# Designing a nanobody against bacterial ribonucleoside-diphosphate reductase

Target sequence: MYNEVNSIHDKDHFEMELTEDIMRADFSTDTPEGIQKFLKNLIGFYIIMEGIFFYSGFVMILSFNRQNKLSGIGEQFQYILRDETIHLNFGIDLINGIKEENSEIWTAEFQEEMTALIKHAVELEVCYAEDCLPRGILGLTAPMFREYVQFIANRRLERIGLTAQYPGAKNPFPWMSETIDLGKEKNFFETRVNEYQSASNLTW

Starting nanobody, numbered sequentially: QVQLVESGGGLVQPRGSLRLSCAASGFTSGSIYESWYRQAPGKEREMVSTIERISGEPNYSDSVKGRFTISRDNAKNTVYLHMNSLKPEDTAVYYCNAFTLLDNPWGQGTQVTVSS

The two are predicted to dock like this:
């Protein structure tokens, strides 16, 4: 009970502060600190919110799809997941492009700070999920969820030039990768994703 | 405004022990991690130890590993540095620092003196 309230507050406050900082759009690119603030905001949006929080929410929904519990809804979330993957890849390319253009601000200290920020987001998400999945649901247990979040965090870290923090974490849901790789289907993306909104239906 | 207040410094004999405290207040979303730094006379400020707020994962500089222990009391929102086997070279002003999403506040520092 007490820990449940704390984990909900921690994640809610983090998301609110990160979102407010991003929405303020109050940065200057004519100083190293302004460029770092801009990068932090991109990491917050693309790596953390799009790349970790949304993916962790989708694992639950798509587990129902795999058991044929929610077959129609599962198709719709597959399209949303593919759209989020495209947004994630764009965000990663943008972050890396800015790093290349401004290599002097990608200091060891800033890298440590961004690594700590991402690790913090992982712990927020895991603690939140532990409170939501005390007994496990439909093949999801809290330890499996932790390993998945750590697995995707390693991939996000490495793609932006940071060191993976969770050695040995494996994907306990290999079907998530198969779901993402449905890019050959010509009509799914254009019809469903444009009509259904992103992970805003998951409300965080 | 976030405030960090250190306490527990003082004069101690070599091979003695001391516990520093860093009480935090005014957070809106809490810290990501807290750190202890120290600055000896004529030297640069250096990291001593860190602790991640949620995971509790500690880290230590090589000079203090095995002698110092960092911990957190979440109910008191307080970080501790338990210093054992103190040496004259541990003499410094010790500063508490927090890394948060928005800023990186510092405490005022507390003096630790290990008499030779």
């Amino acid at each position: 009970m007490y820990n449940e309230v704390n984990s909900i507050h921690d994640k809610d406050h983090f998301e609110m502060e990160l979102t407010e900082d991003i929405m303020r759009a109050d940065f200057s690119t004519d100083t190293p600190e302004g460029i770092q603030k801009f990068l932090k905001n991109l990491i917050g949006f693309y790596i953390i919110m799009e790349g970790i929080f949304f993916y962790s929410g989708f694992v639950m929904i798509l587990s129902f799809n795999r058991q044929n519990k929610l077959s129609g809804i599962g198709e719709q979330f597959q399209y949303i997941l593919r759209d989020e993957t495209i947004h994630l890849n764009f965000g990663i390319d943008l972050i890396n492009g800015i790093k290349e253009e401004n290599s002097e601000i990608w200091t060891a200290e800033f890298q440590e700070e961004m690594t700590a920020l991402i690790k913090h987001a992982v712990e927020l998400e895991v603690c939140y999920a532990e409170d939501c999945l005390p007994r496990g649901i439909l093949g999801l247990t809290a330890p499996m969820f932790r390993e998945y979040v750590q697995f995707i965090a390693n991939r996000r870290l490495e793609r932006i030039g940071l060191t993976a923090q969770y050695p040995g974490a494996k994907n306990p849901f290999p079907w998530m990768s198969e779901t993402i790789d449905l890019g050959k289907e010509k009509n799914f993306f254009e019809t469903r994703v444009n009509e259904y909104q992103s992970a805003s239906n998951l409300t965080w | 405004q976030v405030q960090l207040v250190e306490s527990g410094g003082g004069l101690v004999q070599p091979r003695g022990s001391l516990r520093l405290s860093c009480a935090a207040s005014g957070f809106t979303s809490g810290s990501i991690y807290e750190s202890w730094y120290r600055q000896a006379p004529g030297k640069e400020r250096e990291m001593v130890s860190t602790i991640e707020r949620i995971s509790g994962e500690p880290n230590y500089s090589d000079s203090v590993k095995g002698r110092f222990t960092i911990s957190r009391d979440n109910a008191k929102n307080t970080v501790y540095l338990h210093m054992n086997s103190l040496k004259p070279e541990d003499t410094a002003v010790y500063y508490c620092n927090a890394f948060t999403l928005l800023d990186n506040p510092w405490g005022q520092g507390t003096q630790v003196t290990v008499s030779s």

All structures here are computed rather than measured, as is every verdict on whether a change helps, harms or maintains binding.

## CDR1 and CDR2 near target Asp10, His13 and Glu17

Trial 1 is Arg53Lys, made on the starting design, our initial reference. Arg53 in CDR2 forms a salt bridge with target Asp10. The change is computed to be unfavorable. Lys53 finds no stable partner, and CDR1 loses hydrogen bonds to target His13 and Glu17. Lysine keeps the charge but may lack the reach of arginine's guanidinium group.

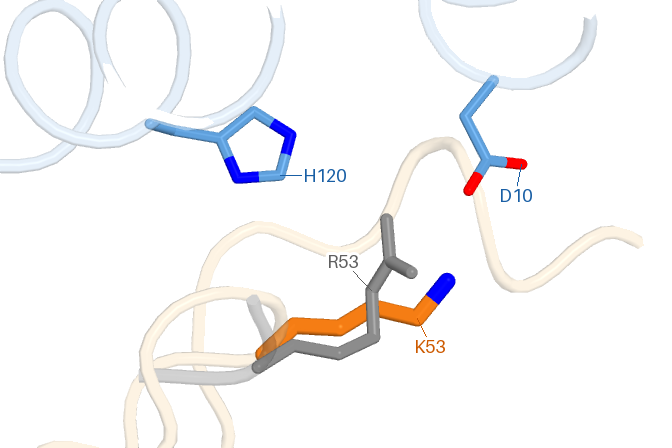
Arg53Lys near target Asp10 and His120, with the old side chain gray, the new one orange and target residues blue. Dashes in these pictures mark polar contacts in a single prediction; the text counts only contacts that most of the models share.

Trial 2, Thr28Leu, replaces a CDR1 residue that hydrogen-bonds to target Glu17 and, through its backbone, to His13. A weaker binder is expected. Leu28 makes no lasting contact, plausibly because it has no hydroxyl to offer the carboxylate.

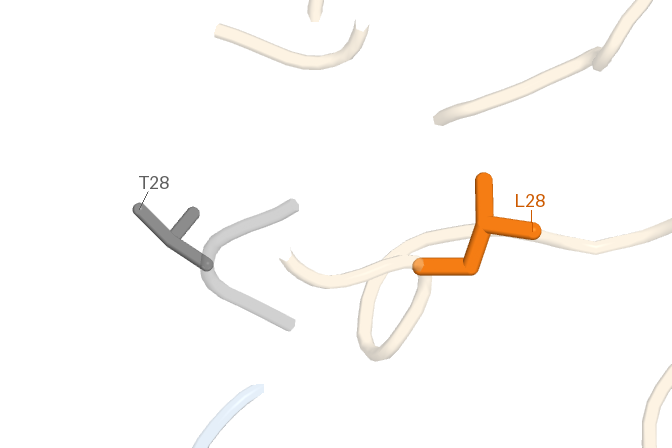
Thr28Leu, with the old binder superposed on the new pose and no target residue near enough to draw.

Trial 3 combines Thr28Ile + Ser29Asp + Arg53Ile + Leu101Ile. Besides the Thr28 and Arg53 contacts, this involves Ser29, which touches target His13 and hydrogen-bonds to Glu17, and Leu101 in CDR3, which rests against target Phe14, Glu17 and Leu18. The set is computed to be strongly unfavorable. Ile101 keeps those neighbors, but Ile28 and Ile53 disengage and Asp29 retains only His13. The lost polar contacts may matter, though no change can be singled out.

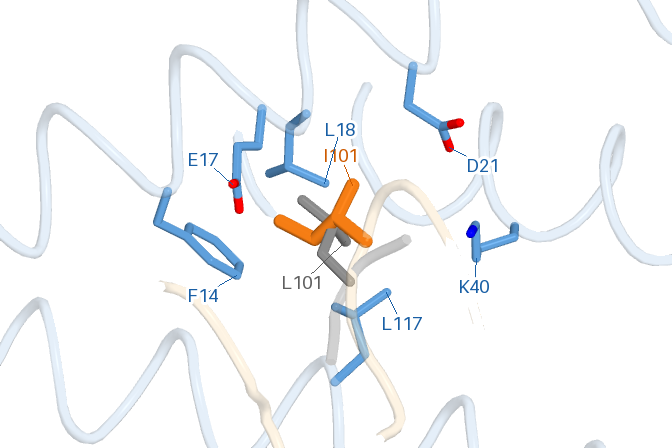
Leu101Ile among target Phe14, Glu17, Leu18, Asp21, Lys40 and Leu117.

In trial 4, Thr28Met again replaces the threonine bonded to target His13 and Glu17. This variant is expected to be a weaker binder. Met28 has no consistent contact, and neighboring Ser29 trades its hold on Glu17 for a hydrogen bond to His13. Flexibility apparently cannot substitute for the hydroxyl.

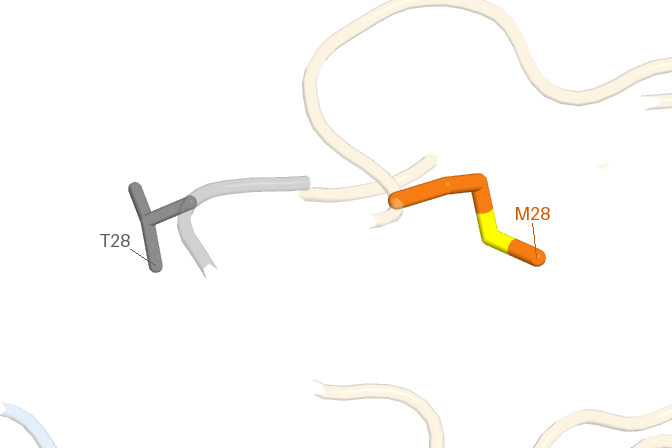
Thr28Met, with the old binder overlaid on the new pose and no target residue within drawing range.

## The patch around target Phe14 and the CDR2 edge

Trial 5 is Ser29Phe + Tyr33Phe + Ser55Phe + Leu101Asp. On the target, Ser29 contacts His13 and Glu17, Tyr33 meets Ala116, Ser55 meets Glu123, and Leu101 covers Phe14, Glu17 and Leu18. A much weaker binder is expected, and no reliable pose emerges. Putting a carboxylate on a hydrophobic patch beside Glu17 is one possible cause among several.

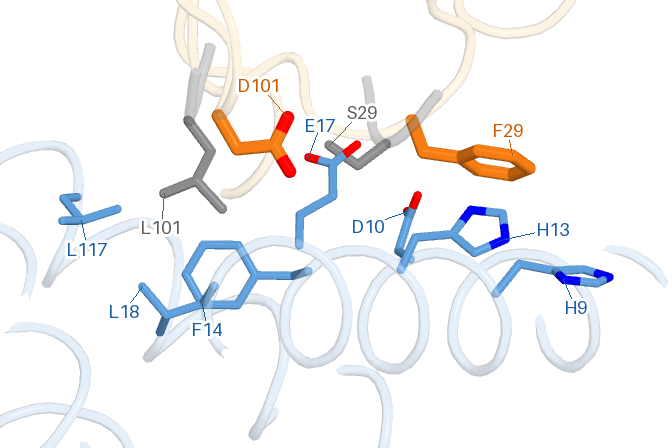
Leu101Asp and Ser29Phe, with the variant placed on the earlier pose near target His13, Phe14, Glu17 and Leu18.

Trial 6, Leu101Gly, removes the side chain lying against target Phe14, Glu17 and Leu18. That is computed to be highly unfavorable. The backbone hydrogen bond from position 101 to target Lys40 survives, but the packing disappears, as do CDR1 hydrogen bonds. The leucine probably serves as a hydrophobic anchor.

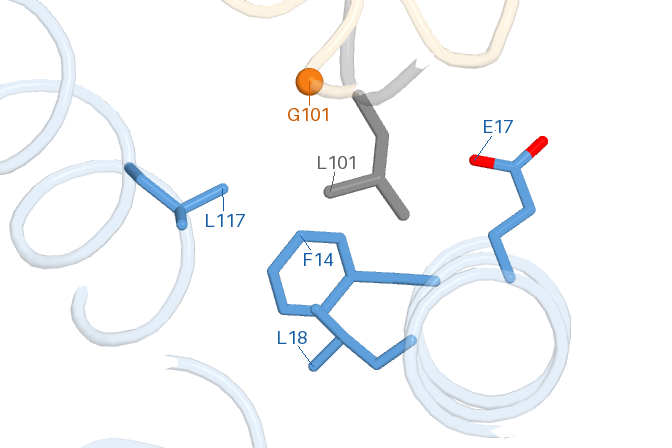
Leu101Gly beside target Phe14, Glu17, Leu18 and Leu117.

Trial 7 makes Glu57Trp in CDR2, where the glutamate pairs with target Lys119. The change is computed to be about neutral, and the reference stays. Trp57 has no persistent contact, so the salt bridge seems dispensable, perhaps because the binder's Glu52 also pairs with Lys119.

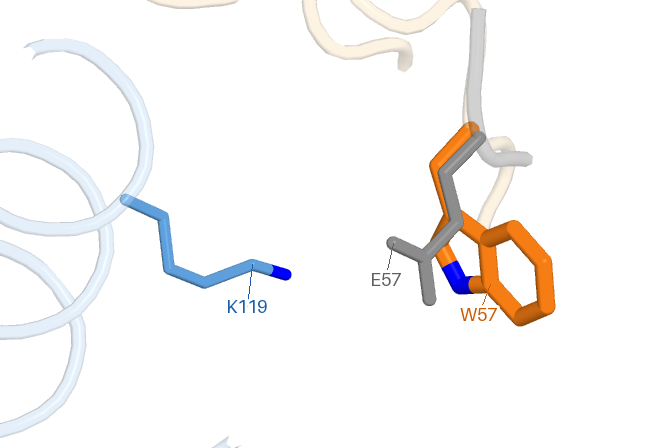
Glu57Trp next to target Lys119.

With Leu101Asn, trial 8 puts a polar group where leucine meets target Phe14, Glu17 and Leu18. The variant is expected to be a far weaker binder. Asn101 still touches Phe14 and gains hydrogen bonds to Glu17 and Lys40, but no longer reaches Leu18. Those bonds apparently cannot repay the lost hydrophobic burial.

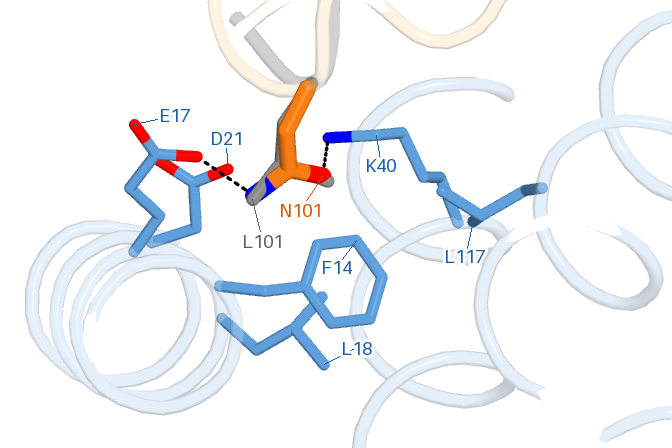
Leu101Asn surrounded by target Phe14, Glu17, Leu18, Asp21, Lys40 and Leu117.

## The loops facing target Glu113 to Leu124 and Asp21

Trial 9 joins Ser31Thr + Tyr33Gly + Arg53Pro + Leu102Asn. Ser31 grazes target His120, Tyr33 leans on Ala116, Arg53 pairs with Asp10, and Leu102 touches Asp21. The combination is computed to be very unfavorable. Gly33 loses contact, the other new residues only brush the target, and Thr28's hydrogen bonds vanish. Thinner packing and altered backbone flexibility could both contribute.

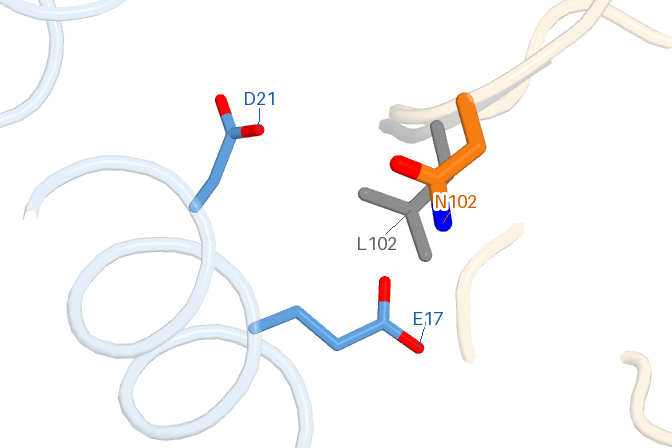
Leu102Asn near target Glu17 and Asp21.

Trial 10 is Thr28Asp + Ile54Thr + Glu57Tyr + Phe99His. Thr28 bonds to target His13 and Glu17, Ile54 sits against His120, Glu123 and Leu124, Glu57 pairs with Lys119, and Phe99 rests on Glu113. The expectation is a much weaker binder, with no trustworthy pose to inspect. Repulsion between Asp28 and Glu17 is conceivable, as is poorer hydrophobic packing at 54 and 99.

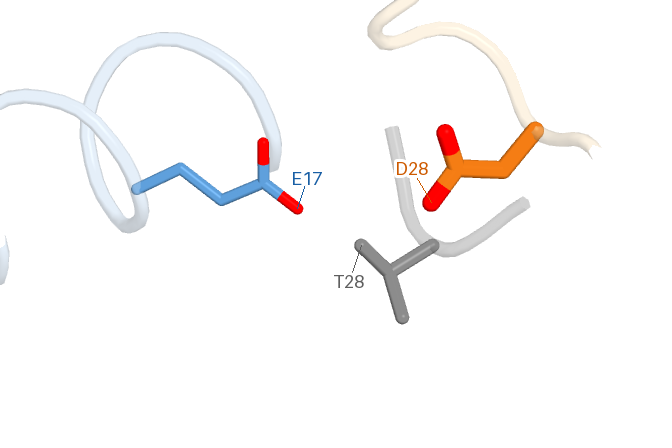
Thr28Asp near target Glu17, with the variant superposed on the earlier pose.

Trial 11, Ile32Tyr, enlarges a CDR1 residue nestled against target Ala116, Leu117 and His120. It is computed to be unfavorable. Tyr32 keeps these neighbors and adds a hydrogen bond to target Lys40, but the binder's Thr28 and Ser29 lose contacts. The larger ring may nudge the loop out of place.

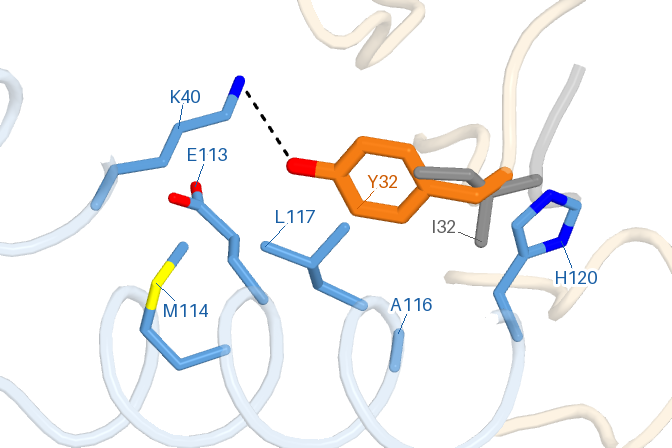
Ile32Tyr among target Lys40, Glu113, Met114, Ala116, Leu117 and His120.

Trial 12 is Asn104Arg, at a CDR3 position that only skims target Glu113. The change is computed to be favorable, and this design becomes the reference. Arg104 forms a salt bridge with Glu113, its length and positive charge probably turning a glancing contact into a useful one.

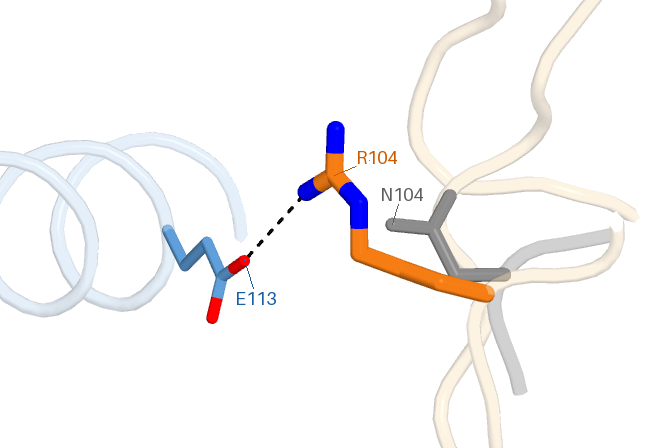
Asn104Arg facing target Glu113.

Trial 13 adds Tyr33Met + Ile54Leu + Glu57Asp + Leu102Arg. In the reference, Tyr33 touches target Ala116, Ile54 meets His120, Glu123 and Leu124, Glu57 pairs with Lys119, and Leu102 lies against Glu17 and Asp21. A stronger binder is expected, so all these changes carry into the new reference.

Met33 spreads across target Glu112, Glu113 and Ala116, while Leu54 and Asp57 keep their predecessors' partners. Arg102 forms salt bridges with target Glu17, Glu20 and Asp21, despite the like charge of nearby Arg24. The pose shifts: the binder's Asn59 gains a hydrogen bond to Glu112, while the Thr28 bond to His13 and the Arg53 bridge to Asp10 are lost. Charge matching at 102 is an appealing explanation, but no variant isolates it.

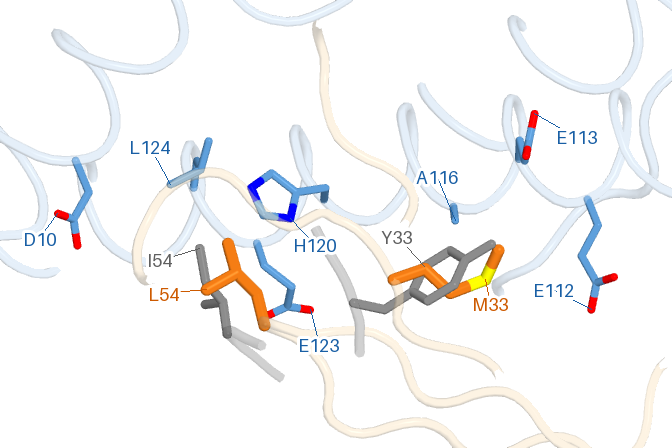
Ile54Leu and Tyr33Met along target Glu112, Glu113, Ala116, His120, Glu123 and Leu124.

Trial 14 tries Ile32Val + Leu54Tyr + Asp57Glu + Arg104Pro. Ile32 contacts target Ala116, Leu117 and His120, Leu54 contacts His120, Glu123 and Leu124, and Asp57 pairs with Lys119. Arg104 bridges to Glu113 and now also hydrogen-bonds to target Gln36. The set is computed to be markedly unfavorable. Val32, Tyr54 and Glu57 retain the same partners, whereas Pro104 loses hold of the target. Given trial 12, losing the arginine is a likely contributor.

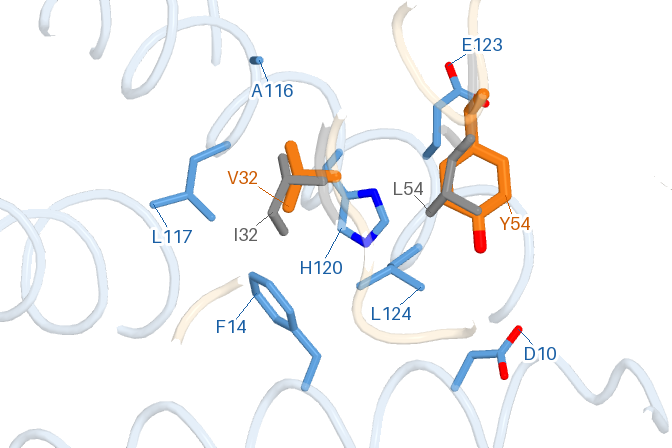
Leu54Tyr and Ile32Val near target Ala116, Leu117, His120, Glu123 and Leu124.

## CDR1 beside target Glu17

Trial 15, Gly30Arg, adds a side chain where the binder has no regular target contact. Binding is expected to be essentially unchanged, and the change is not kept. Arg30 touches target His13 and pairs with Glu17, while Arg104 loses its bond to Gln36. The new bridge may add little because Arg102 already engages Glu17.

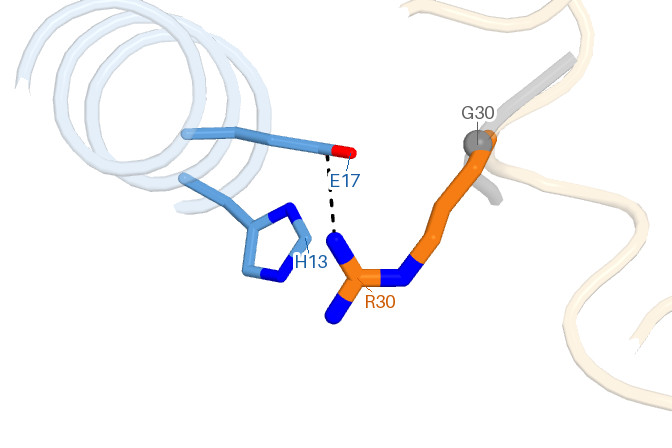
Gly30Arg beside target His13 and Glu17.

## What this target wants from a binder

The best design comes from trial 13 and carries Tyr33Met + Ile54Leu + Glu57Asp + Leu102Arg + Asn104Arg. It is expected to be a far stronger binder than the start, and its interface is modelled with confidence.

Final sequence: QVQLVESGGGLVQPRGSLRLSCAASGFTSGSIMESWYRQAPGKEREMVSTIERLSGDPNYSDSVKGRFTISRDNAKNTVYLHMNSLKPEDTAVYYCNAFTLRDRPWGQGTQVTVSS

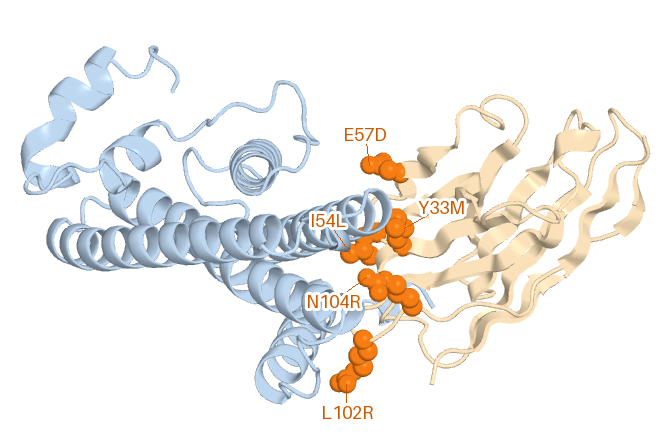
The final complex, with the target pale blue, the binder pale orange and side chains that differ from the start as orange spheres.

The predictions favor hydrophobic side chains against the target's helices: Leu101 on Phe14 and Leu18, Ile32 on Ala116, Leu117 and His120, and Leu54 by Leu124. Met33 and Phe99 extend that packing around target Glu113.

They also favor arginine facing acidic residues, most clearly Arg104 at target Glu113 and, with less direct evidence, Arg102 at Glu17, Glu20 and Asp21. The binder's Glu52 and Asp57 complement target Lys119, although the charge at 57 appears optional in the starting design.

The changes to avoid are glycine or a polar residue at 101, a bulky ring at 32 and, at least in the starting pose, hydrophobic replacements for Thr28 or lysine at 53. Extra hydrogen bonds or salt bridges do not by themselves improve predicted binding, especially when existing contacts are lost in exchange.